# A minibinder on the sheet edge of an acyl-CoA thioesterase

The starting design is a 72-residue minibinder that lays its second strand along an exposed strand of an acyl-CoA thioesterase from Alphaproteobacteria, with its helices gripping the surrounding surface.

Target sequence: MTQVPFIHSRHIKWGDTDAALIAYTVRFFDYCMEAIEDWFREVCETDWYVLNMDRKTGTPFVNVNMDFFAPLTPRHRLNTHVLIEKLGTASLSFCLKGMRSDDVQAFEARFTCCFVNNQKMTPLSIPDDIRQKIEGYIQSGGGV

Starting binder: SDEDEAFSASFNEDNLKALKKALMGFGPDSVIATLEPIDDDEDGPKKYRLNITFLYKDDDGSLSALQRAVKD

Folding the sequences together gives this model.
Amino acid sequence: MTQVPFIHSRHIKWGDTDAALIAYTVRFFDYCMEAIEDWFREVCETDWYVLNMDRKTGTPFVNVNMDFFAPLTPRHRLNTHVLIEKLGTASLSFCLKGMRSDDVQAFEARFTCCFVNNQKMTPLSIPDDIRQKIEGYIQSGGGV
Amino acid sequence: SDEDEAFSASFNEDNLKALKKALMGFGPDSVIATLEPIDDDEDGPKKYRLNITFLYKDDDGSLSALQRAVKD
């Protein structure tokens, strides 16, 4: 049974850090991507590879907004809470809250993707099977 | 703290440029990224806001199709 809201947990690795021994800013983007990918697997029972290769469907990100509040270091685990901010016809917007293991919030982000025919890069209505799973997640408390 | 100072210093133009380069690897035709301080809070470390727009050409060459679609 998938926890709602979904939480993705990872350790901050030595290889993620810069000369000041804090995670590079670009890594925060990657942490959000990891959380969303695992959210698709756990909640939608699919992933980006299957969508692209088996269903000719992409979900490119169109807009990303990130507020950075605190550094991440290898002393921390990062717990990213994944919430749905908006479910549109072709679009899906995530609200991501990155919590350090010491209870400090490191970031808050909004990631908006659009479902597309991946050969033409034209918008595609969210497939019904995926839409139903997202709606169920929102109804279970996964919405903003 | 030394971590807070390093964190604030990491929000600079060189790092924004490096981020934009890395984001092009995801396959957009172009990326627009801006970085701004959120609050001028003198009591704590500066907080920062990053806004990224990824632009994709459709089969007509327009960069606006996906932007319009996400406003539905």
């Amino acid at each position: 049974m998938t926890q709602v809201p979904f939480i993705h947990s990872r350790h901050i690795k030595w290889g993620d850090t810069d000369a000041a021994l804090i995670a590079y800013t670009v890594r925060f983007f990657d942490y959000c991507m990891e959380a969303i990918e695992d959210w698709f697997r756990e909640v939608c029972e699919t992933d980006w590879y299957v969508l692209n290769m088996d269903r000719k469907t992409g979900t490119p990100f169109v807009n990303v907004n990130m507020d950075f509040f605190a550094p991440l270091t290898p002393r921390h685990r990062l717990n990213t809470h994944v919430l749905i901010e908006k479910l549109g016809t072709a679009s899906l917007s995530f609200c991501l809250k990155g919590m350090r293991s010491d209870d400090v919030q490191a970031f808050e982000a909004r990631f908006t993707c659009c479902f597309v025919n991946n050969q033409k890069m034209t918008p595609l209505s969210i497939p019904d099977d995926i839409r139903q799973k997202i709606e169920g997640y929102i109804q279970s408390g996964g919405g903003v | 703290s030394d971590e807070d100072e390093a964190f604030s210093a990491s929000f600079n133009e060189d790092n924004l440029k490096a981020l934009k380069k890395a984001l092009m690897g995801f396959g957009p035709d172009s990326v627009i990224a801006t970085l701004e301080p959120i609050d001028d809070d003198e009591d704590g470390p500066k907080k920062y806001r990053l806004n990224i727009t990824f632009l994709y050409k459709d089969d007509d060459g327009s960069l606006s199709a996906l932007q319009r679609a996400v406003k539905d």

Binder residues 48, 50, 52 and 54 pair backbones with target Phe68, Met66, Val64 and Val62. Helix 1 covers the patch around target Phe68, helix 2 leans on the helix carrying target Phe29, and helix 3 sits near target Val62 and Pro123. Below, residues belong to the binder unless labelled as the target's.

All structures are computed, and each variant's effect is inferred from its predicted interface rather than measured. Each variant is compared with the parent sequence, meaning the best design so far.

## The paired strand and its flanks

The first variant combines Tyr48→Phe, Asp58→Ser and Val70→Ala. Tyr48 pairs with target Phe68, Asp58 grazes target Lys120 and Met121, and Val70 rests on target Val62, Ser91, Thr112 and Cys114. The set is predicted to be harmless, and the parent stays. Ala70 trades that packing for a backbone hydrogen bond to target Ser91, suggesting that valine's bulk is dispensable.

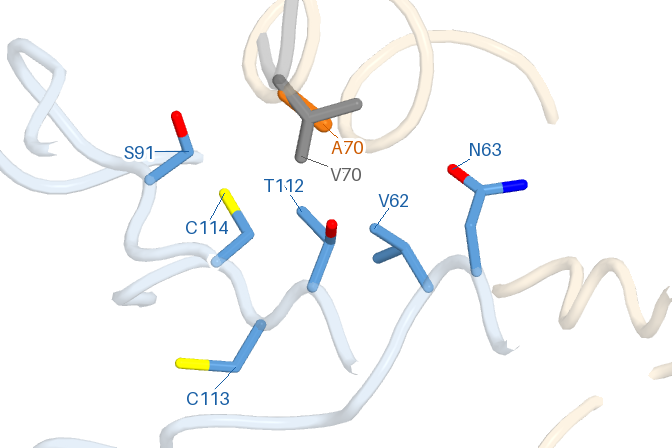
Val70→Ala near target Val62, Ser91, Thr112 and Cys114, with the old side chain gray, the new one orange and target residues blue. Each close-up shows one of several predicted models, with close polar atoms joined by dashes; the text follows the consensus of the predictions, so the two can differ.

Ala6→Met, Leu23→Tyr and Lys47→Gly replace residues that respectively skim target Ile22, touch target Phe29 and lie against target Phe69. This variant is predicted to be harmful. Tyr23 keeps its partner, but Met6 finds no stable one, and glycine gives up target Phe69 and may loosen the loop entering the strand.

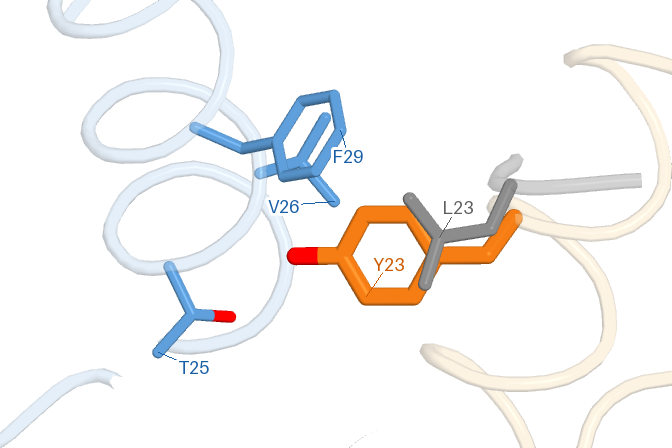
Leu23→Tyr beside target Thr25, Val26 and Phe29.

Next come Phe54→Met, Tyr56→Glu and Asp59→Leu. Phe54 nestles among target Phe29, Phe61, Val62 and Val64, Tyr56 covers target Pro60 and Met121, and Asp59 brushes target Lys120. The combination is predicted to be severely harmful. The binder cannot be placed reliably, plausibly because two rings are lost and a charge meets a nonpolar surface.

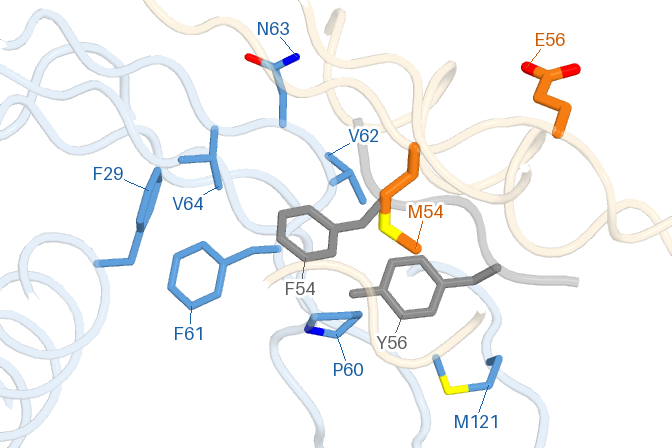
Phe54→Met and Tyr56→Glu with target Phe29, Pro60, Phe61, Val62 and Met121.

Lys47→Phe, Asn51→Leu and Gln67→Leu alter the contact with target Phe69 and the amides bonded to target Asn65 and Asn63. The predicted effect is harmful. Phe47 and Leu51 still touch their partners, but leucine side chains cannot hydrogen-bond, which probably suits this polar stretch poorly.

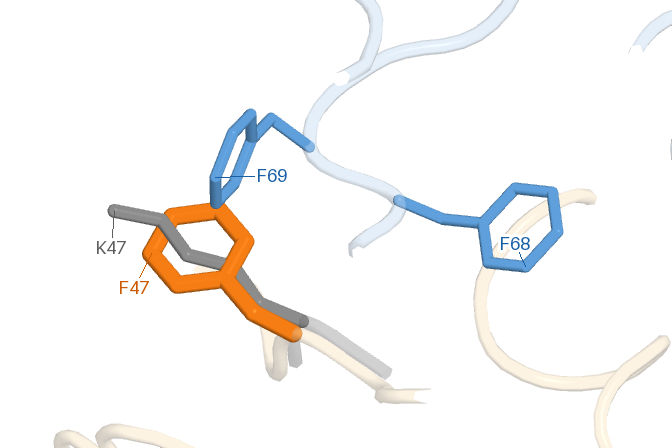
Lys47→Phe beside target Phe68 and Phe69.

In the helices, Glu3→Phe, Leu19→Val and Ala65→Glu change residues touching target Ile22, Val26 and, faintly, Pro123. Together they are predicted to be harmful. Phe3 adds target Thr73 and Val19 adds target Phe29, while the strand loses packing against target Val64 and a hydrogen bond to target Asn65, perhaps the costlier change.

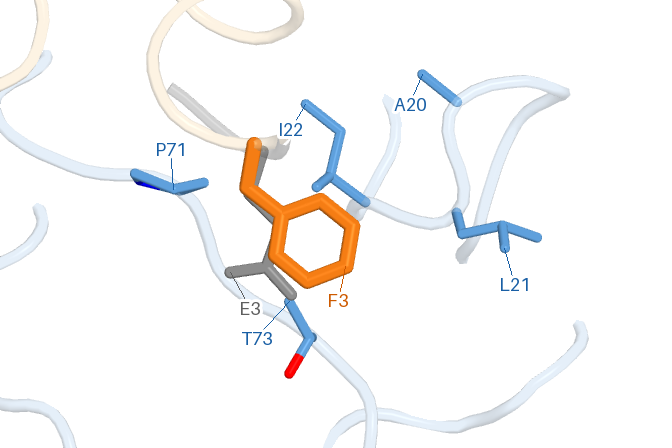
Glu3→Phe near target Ile22, Pro71 and Thr73.

Lys47→Glu, Phe54→Leu and Ala69→Gln affect contacts with target Phe69, the cluster around target Phe61, and target Pro123. The modelled result is strongly harmful. Although Gln69 gains neighbours, Leu54 holds only target Val62, so leucine seems unable to span the surface that the ring covers.

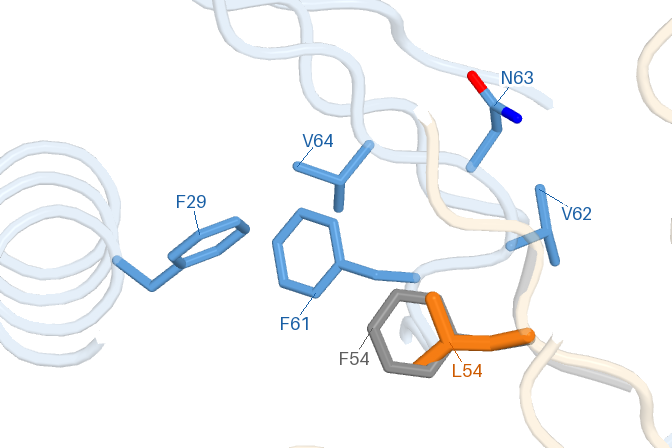
Phe54→Leu among target Phe29, Phe61, Val62 and Val64.

## The loop after the strand and helix 3

Another variant carries Phe26→Leu, Tyr56→Trp and Asp58→Ser. Phe26 lies on target Phe29 and Met33, Tyr56 on target Pro60 and Met121, and Asp58 only approaches target Lys120 and Met121. This is predicted to be helpful, and it becomes the parent sequence. Leu26 retains target Phe29, and Trp56 keeps tyrosine's packing and its hydrogen bond to the target Phe61 backbone. Ser58 bonds to the backbone of target Met121, and Asp59 pairs with target Lys120. A better-seated loop is plausible, though no mutation can be credited alone.

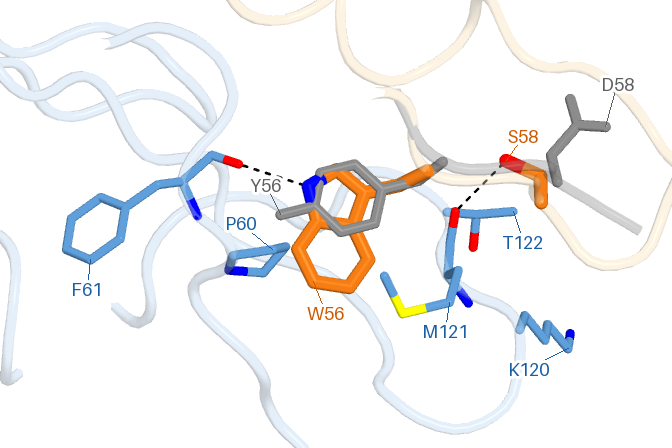
Tyr56→Trp and Asp58→Ser with target Pro60, Phe61, Lys120 and Met121.

Ala65→Lys, Val70→Ala and Asp72→Asn change a glancing contact with target Pro123, packing around target Thr112, and a backbone bond to target Lys86. They are predicted to be harmless, leaving the parent in place. Lys65 settles on target Pro123 and Asn72 pairs with target Thr89, possibly offsetting alanine's looser fit.

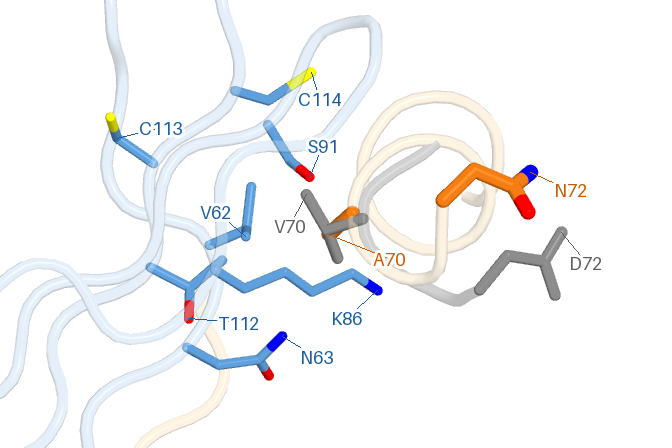
Val70→Ala and Asp72→Asn near target Val62, Lys86, Ser91 and Thr112.

With Tyr48→Trp, Arg49→Pro and Leu66→Phe, the contacts involved are pairing with target Phe68, a salt bridge to target Asp67, and packing around target Val62 and Val116. The variant is predicted to be harmful. Both new rings find packing, and Lys47 takes over the salt bridge, but proline hardly reaches the target and may strain the strand.

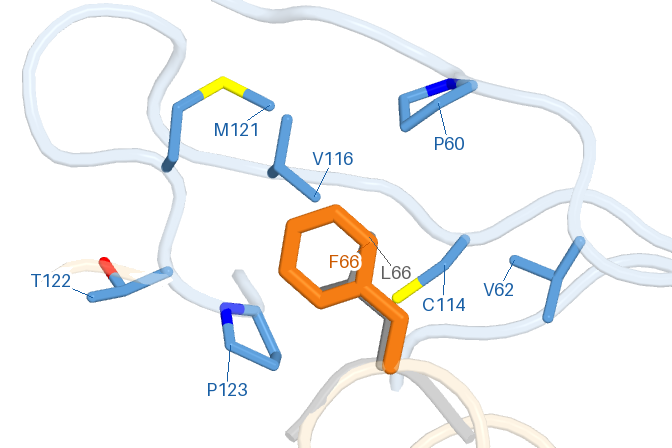
Leu66→Phe among target Pro60, Val62, Val116, Met121 and Pro123.

## Along the strand beside target Phe68

Tyr48→Phe, Leu50→Ile and Asp59→Glu replace residues whose backbones pair with target Phe68, Met66 and Lys120. The trio is predicted to be helpful and is carried forward as the parent sequence. The pairings persist, and Ile50 leans on target Phe68 as leucine does. Elsewhere Arg49 gains target Asn65, while several contacts with target Phe29 disappear. The contacts offer no clear explanation, although isoleucine's preference for strands could contribute.

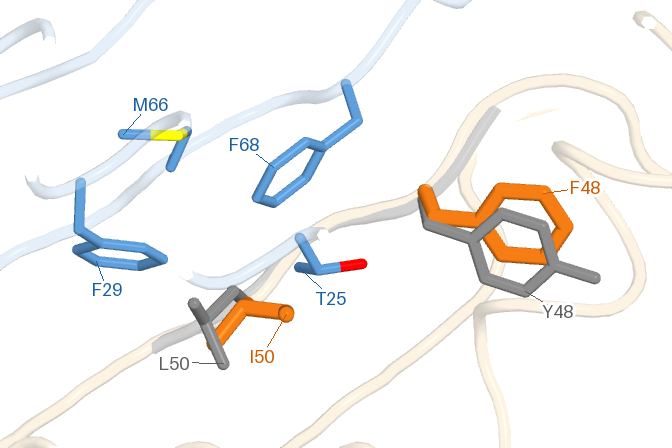
Leu50→Ile and Tyr48→Phe with target Thr25, Phe29, Met66 and Phe68.

Ile50→Ala, Trp56→Met and Glu59→Asn shrink side chains resting on target Phe68, target Pro60 and Met121, and target Lys120, respectively. This is predicted to be very harmful. Asn59 preserves its contacts, whereas Ala50 keeps only backbone pairing and Met56 scarcely meets its neighbours, so lost hydrophobic packing is the likely cause.

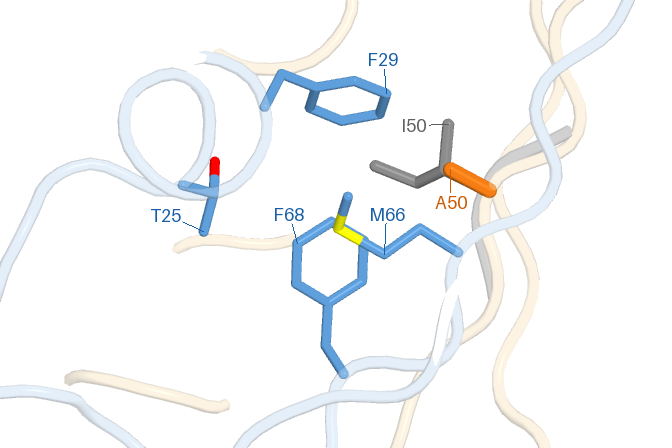
Ile50→Ala near target Phe29, Met66 and Phe68.

Then come Lys47→Ser, Thr53→Lys and Val70→Ala. Lys47 touches target Phe69, Thr53 skims target Val62 and Asn63, and Val70 sits against target Thr112 and its neighbours. The predicted effect is neutral, and the parent is retained. Ser47 still reaches target Phe69, Lys53 stays peripheral and Ala70 loosens, again suggesting tolerance for a small residue there.

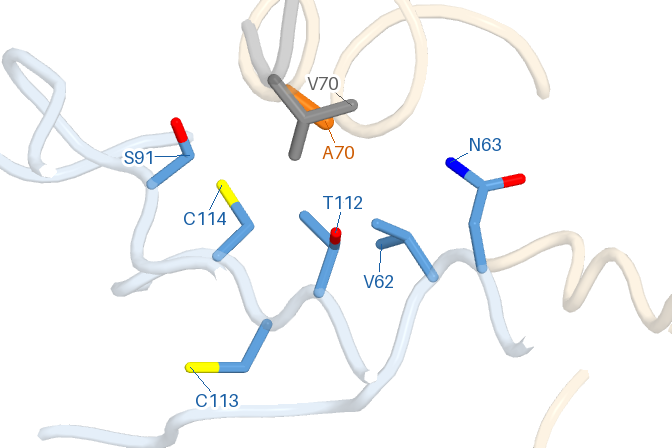
Val70→Ala beside target Val62, Asn63, Ser91 and Thr112.

Phe7→Tyr, Phe48→Leu and Glu59→Met change the ring lodged between target Ile22 and target residues 68 to 71, plus the backbone partners of target Phe68 and Lys120. The prediction is a markedly harmful change. The pairings survive, but Tyr7 bonds to the target Ala70 backbone and leaves target Phe68 and Phe69. Its hydroxyl may draw the ring out of position.

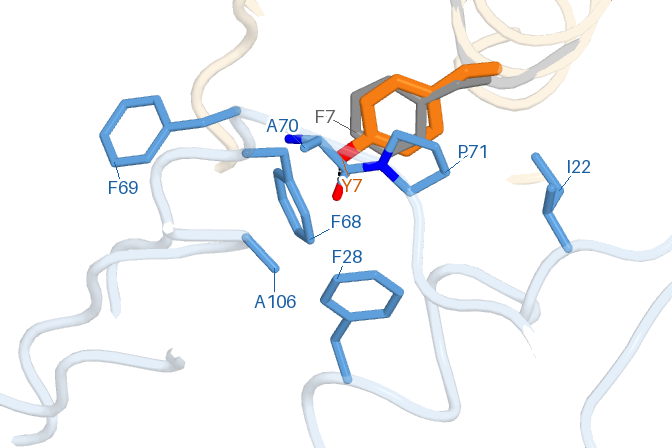
Phe7→Tyr among target Ile22, Phe68, Phe69, Ala70 and Pro71.

Arg49→Asn, Ala69→Leu and Lys71→Arg involve the salt bridge to target Asp67, packing against target Pro123 and a faint contact with target Lys86. These mutations are predicted to be harmful together. Leu69 and Arg71 keep the same partners, while Asn49 hydrogen-bonds to target Asn65, Met66 and Asp67, perhaps a poor substitute for the charge pair.

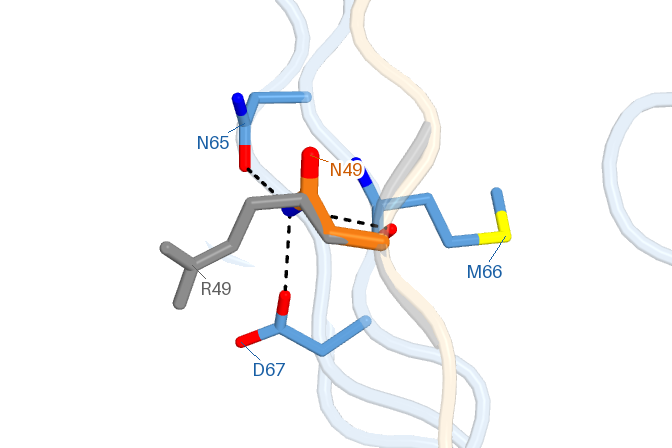
Arg49→Asn beside target Asn65, Met66 and Asp67.

In Phe11→Tyr, Ile38→Leu and Ile50→Pro, the outgoing Phe11 and Ile50 touch target Phe68, and Ile38 touches target Asp67. The computed outcome is harmful. Tyr11 gains a bond to target Thr25, but pairing with target Met66 and Phe68 is lost, probably because proline lacks an amide hydrogen and disturbs the strand.

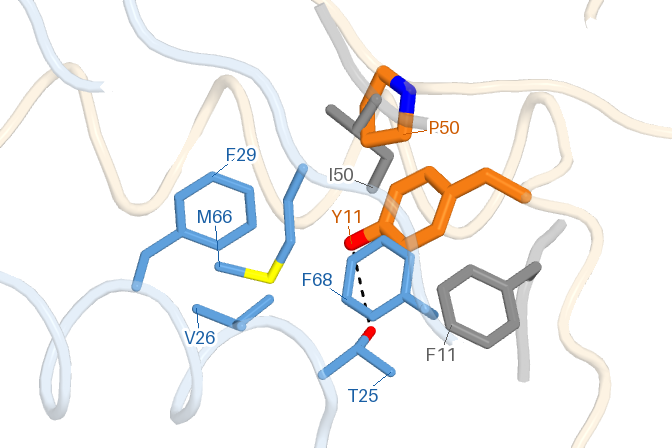
Ile50→Pro and Phe11→Tyr with target Thr25, Met66 and Phe68.

## The helices around the strand

Phe7→Met, Lys47→Leu and Val70→Asp replace residues in the patch around target Phe68, against target Phe69, and on target Val62 and Cys114. This variant is predicted to be harmful. The pose shifts, with Asp70 hydrogen-bonding to target residues 89 to 91 and Met7 missing target Ile22 and Phe69. The carboxylate may prefer that polar site to valine's more hydrophobic one.

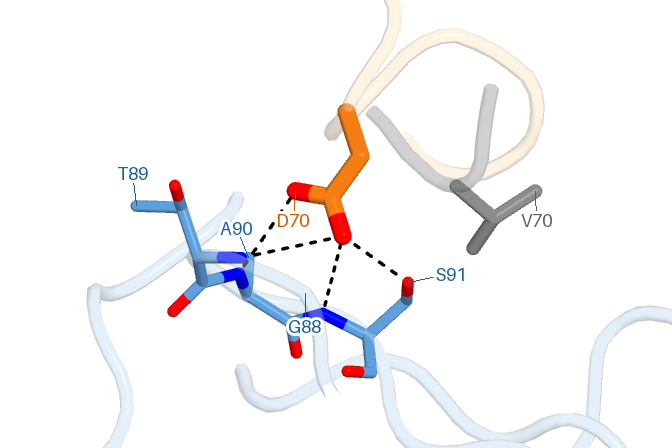
Val70→Asp near target Gly88, Thr89, Ala90 and Ser91, with the old binder laid onto the new pose.

Ala6→Leu, Phe7→Ile and Leu19→Phe alter a light touch on target Ile22, the ring against target Phe68, and packing against target Val26 and Phe29. The set is predicted to be harmful. Phe19 adds target Thr25, but neither Leu6 nor Ile7 holds a lasting contact, suggesting that helix 1 relies on its ring.

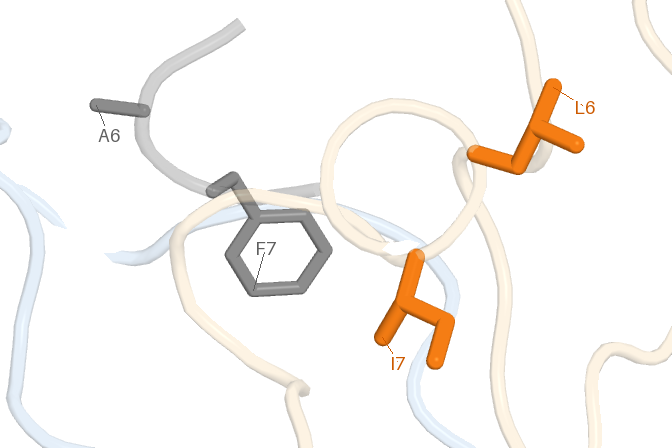
Phe7→Ile and Ala6→Leu, with the old binder laid onto the new pose.

Ala22→Asn, Leu66→Trp and Asp72→His change residues that graze target Val26, cover target Val62, Val116 and Pro123, and hydrogen-bond to target Thr89 and Ser91. The modelled effect is harmful. Asn22 and Trp66 make broader contact, but His72 keeps only a backbone bond to target Thr89. Gln67 and Val70 also lose packing, so the indole may be displacing helix 3.

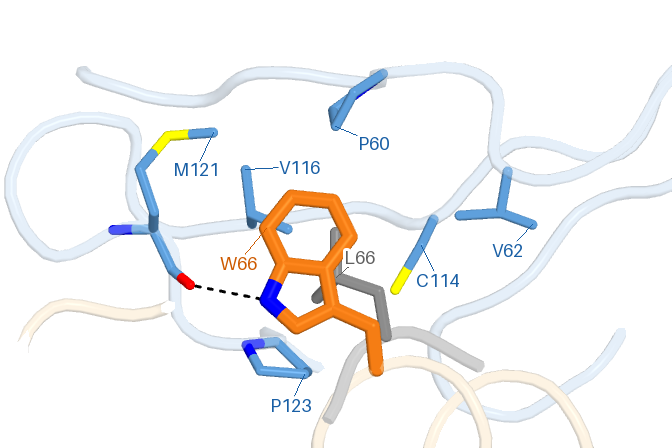
Leu66→Trp among target Pro60, Val62, Cys114, Val116, Met121 and Pro123.

## The whole interface

The best design carries Phe26→Leu, Tyr48→Phe, Leu50→Ile, Tyr56→Trp, Asp58→Ser and Asp59→Glu. It is predicted to improve on the start, and its interface is modelled with confidence.

Final binder: SDEDEAFSASFNEDNLKALKKALMGLGPDSVIATLEPIDDDEDGPKKFRINITFLWKSEDGSLSALQRAVKD

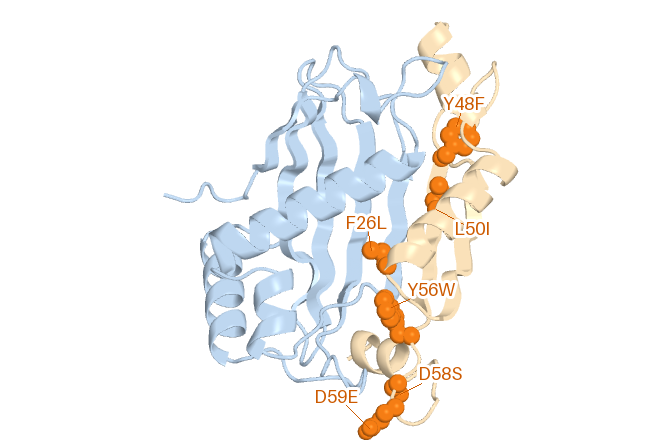
The final complex, with the target pale blue, the binder pale orange and side chains that differ from the start as orange spheres.

Because the mutations come in groups, the preferences at single positions remain inferences. The predictions favor an unbroken strand paired with target residues 62 to 68, carrying a substantial aliphatic residue such as isoleucine at 50 and phenylalanine at 54. On its polar face, they favor Arg49 opposite target Asp67 and Asn51 opposite target Asn65.

Around that strand, they favor phenylalanine at 7, a large aromatic hydrogen-bond donor at 56, and a loop that meets the backbone of target Lys120 and Met121. Leucine suits 66, and valine or alanine suits 70. They disfavor variants that put proline in the strand, shrink the anchors at 7, 50, 54 or 56, enlarge 66 to an aromatic, or place a negative charge at 70.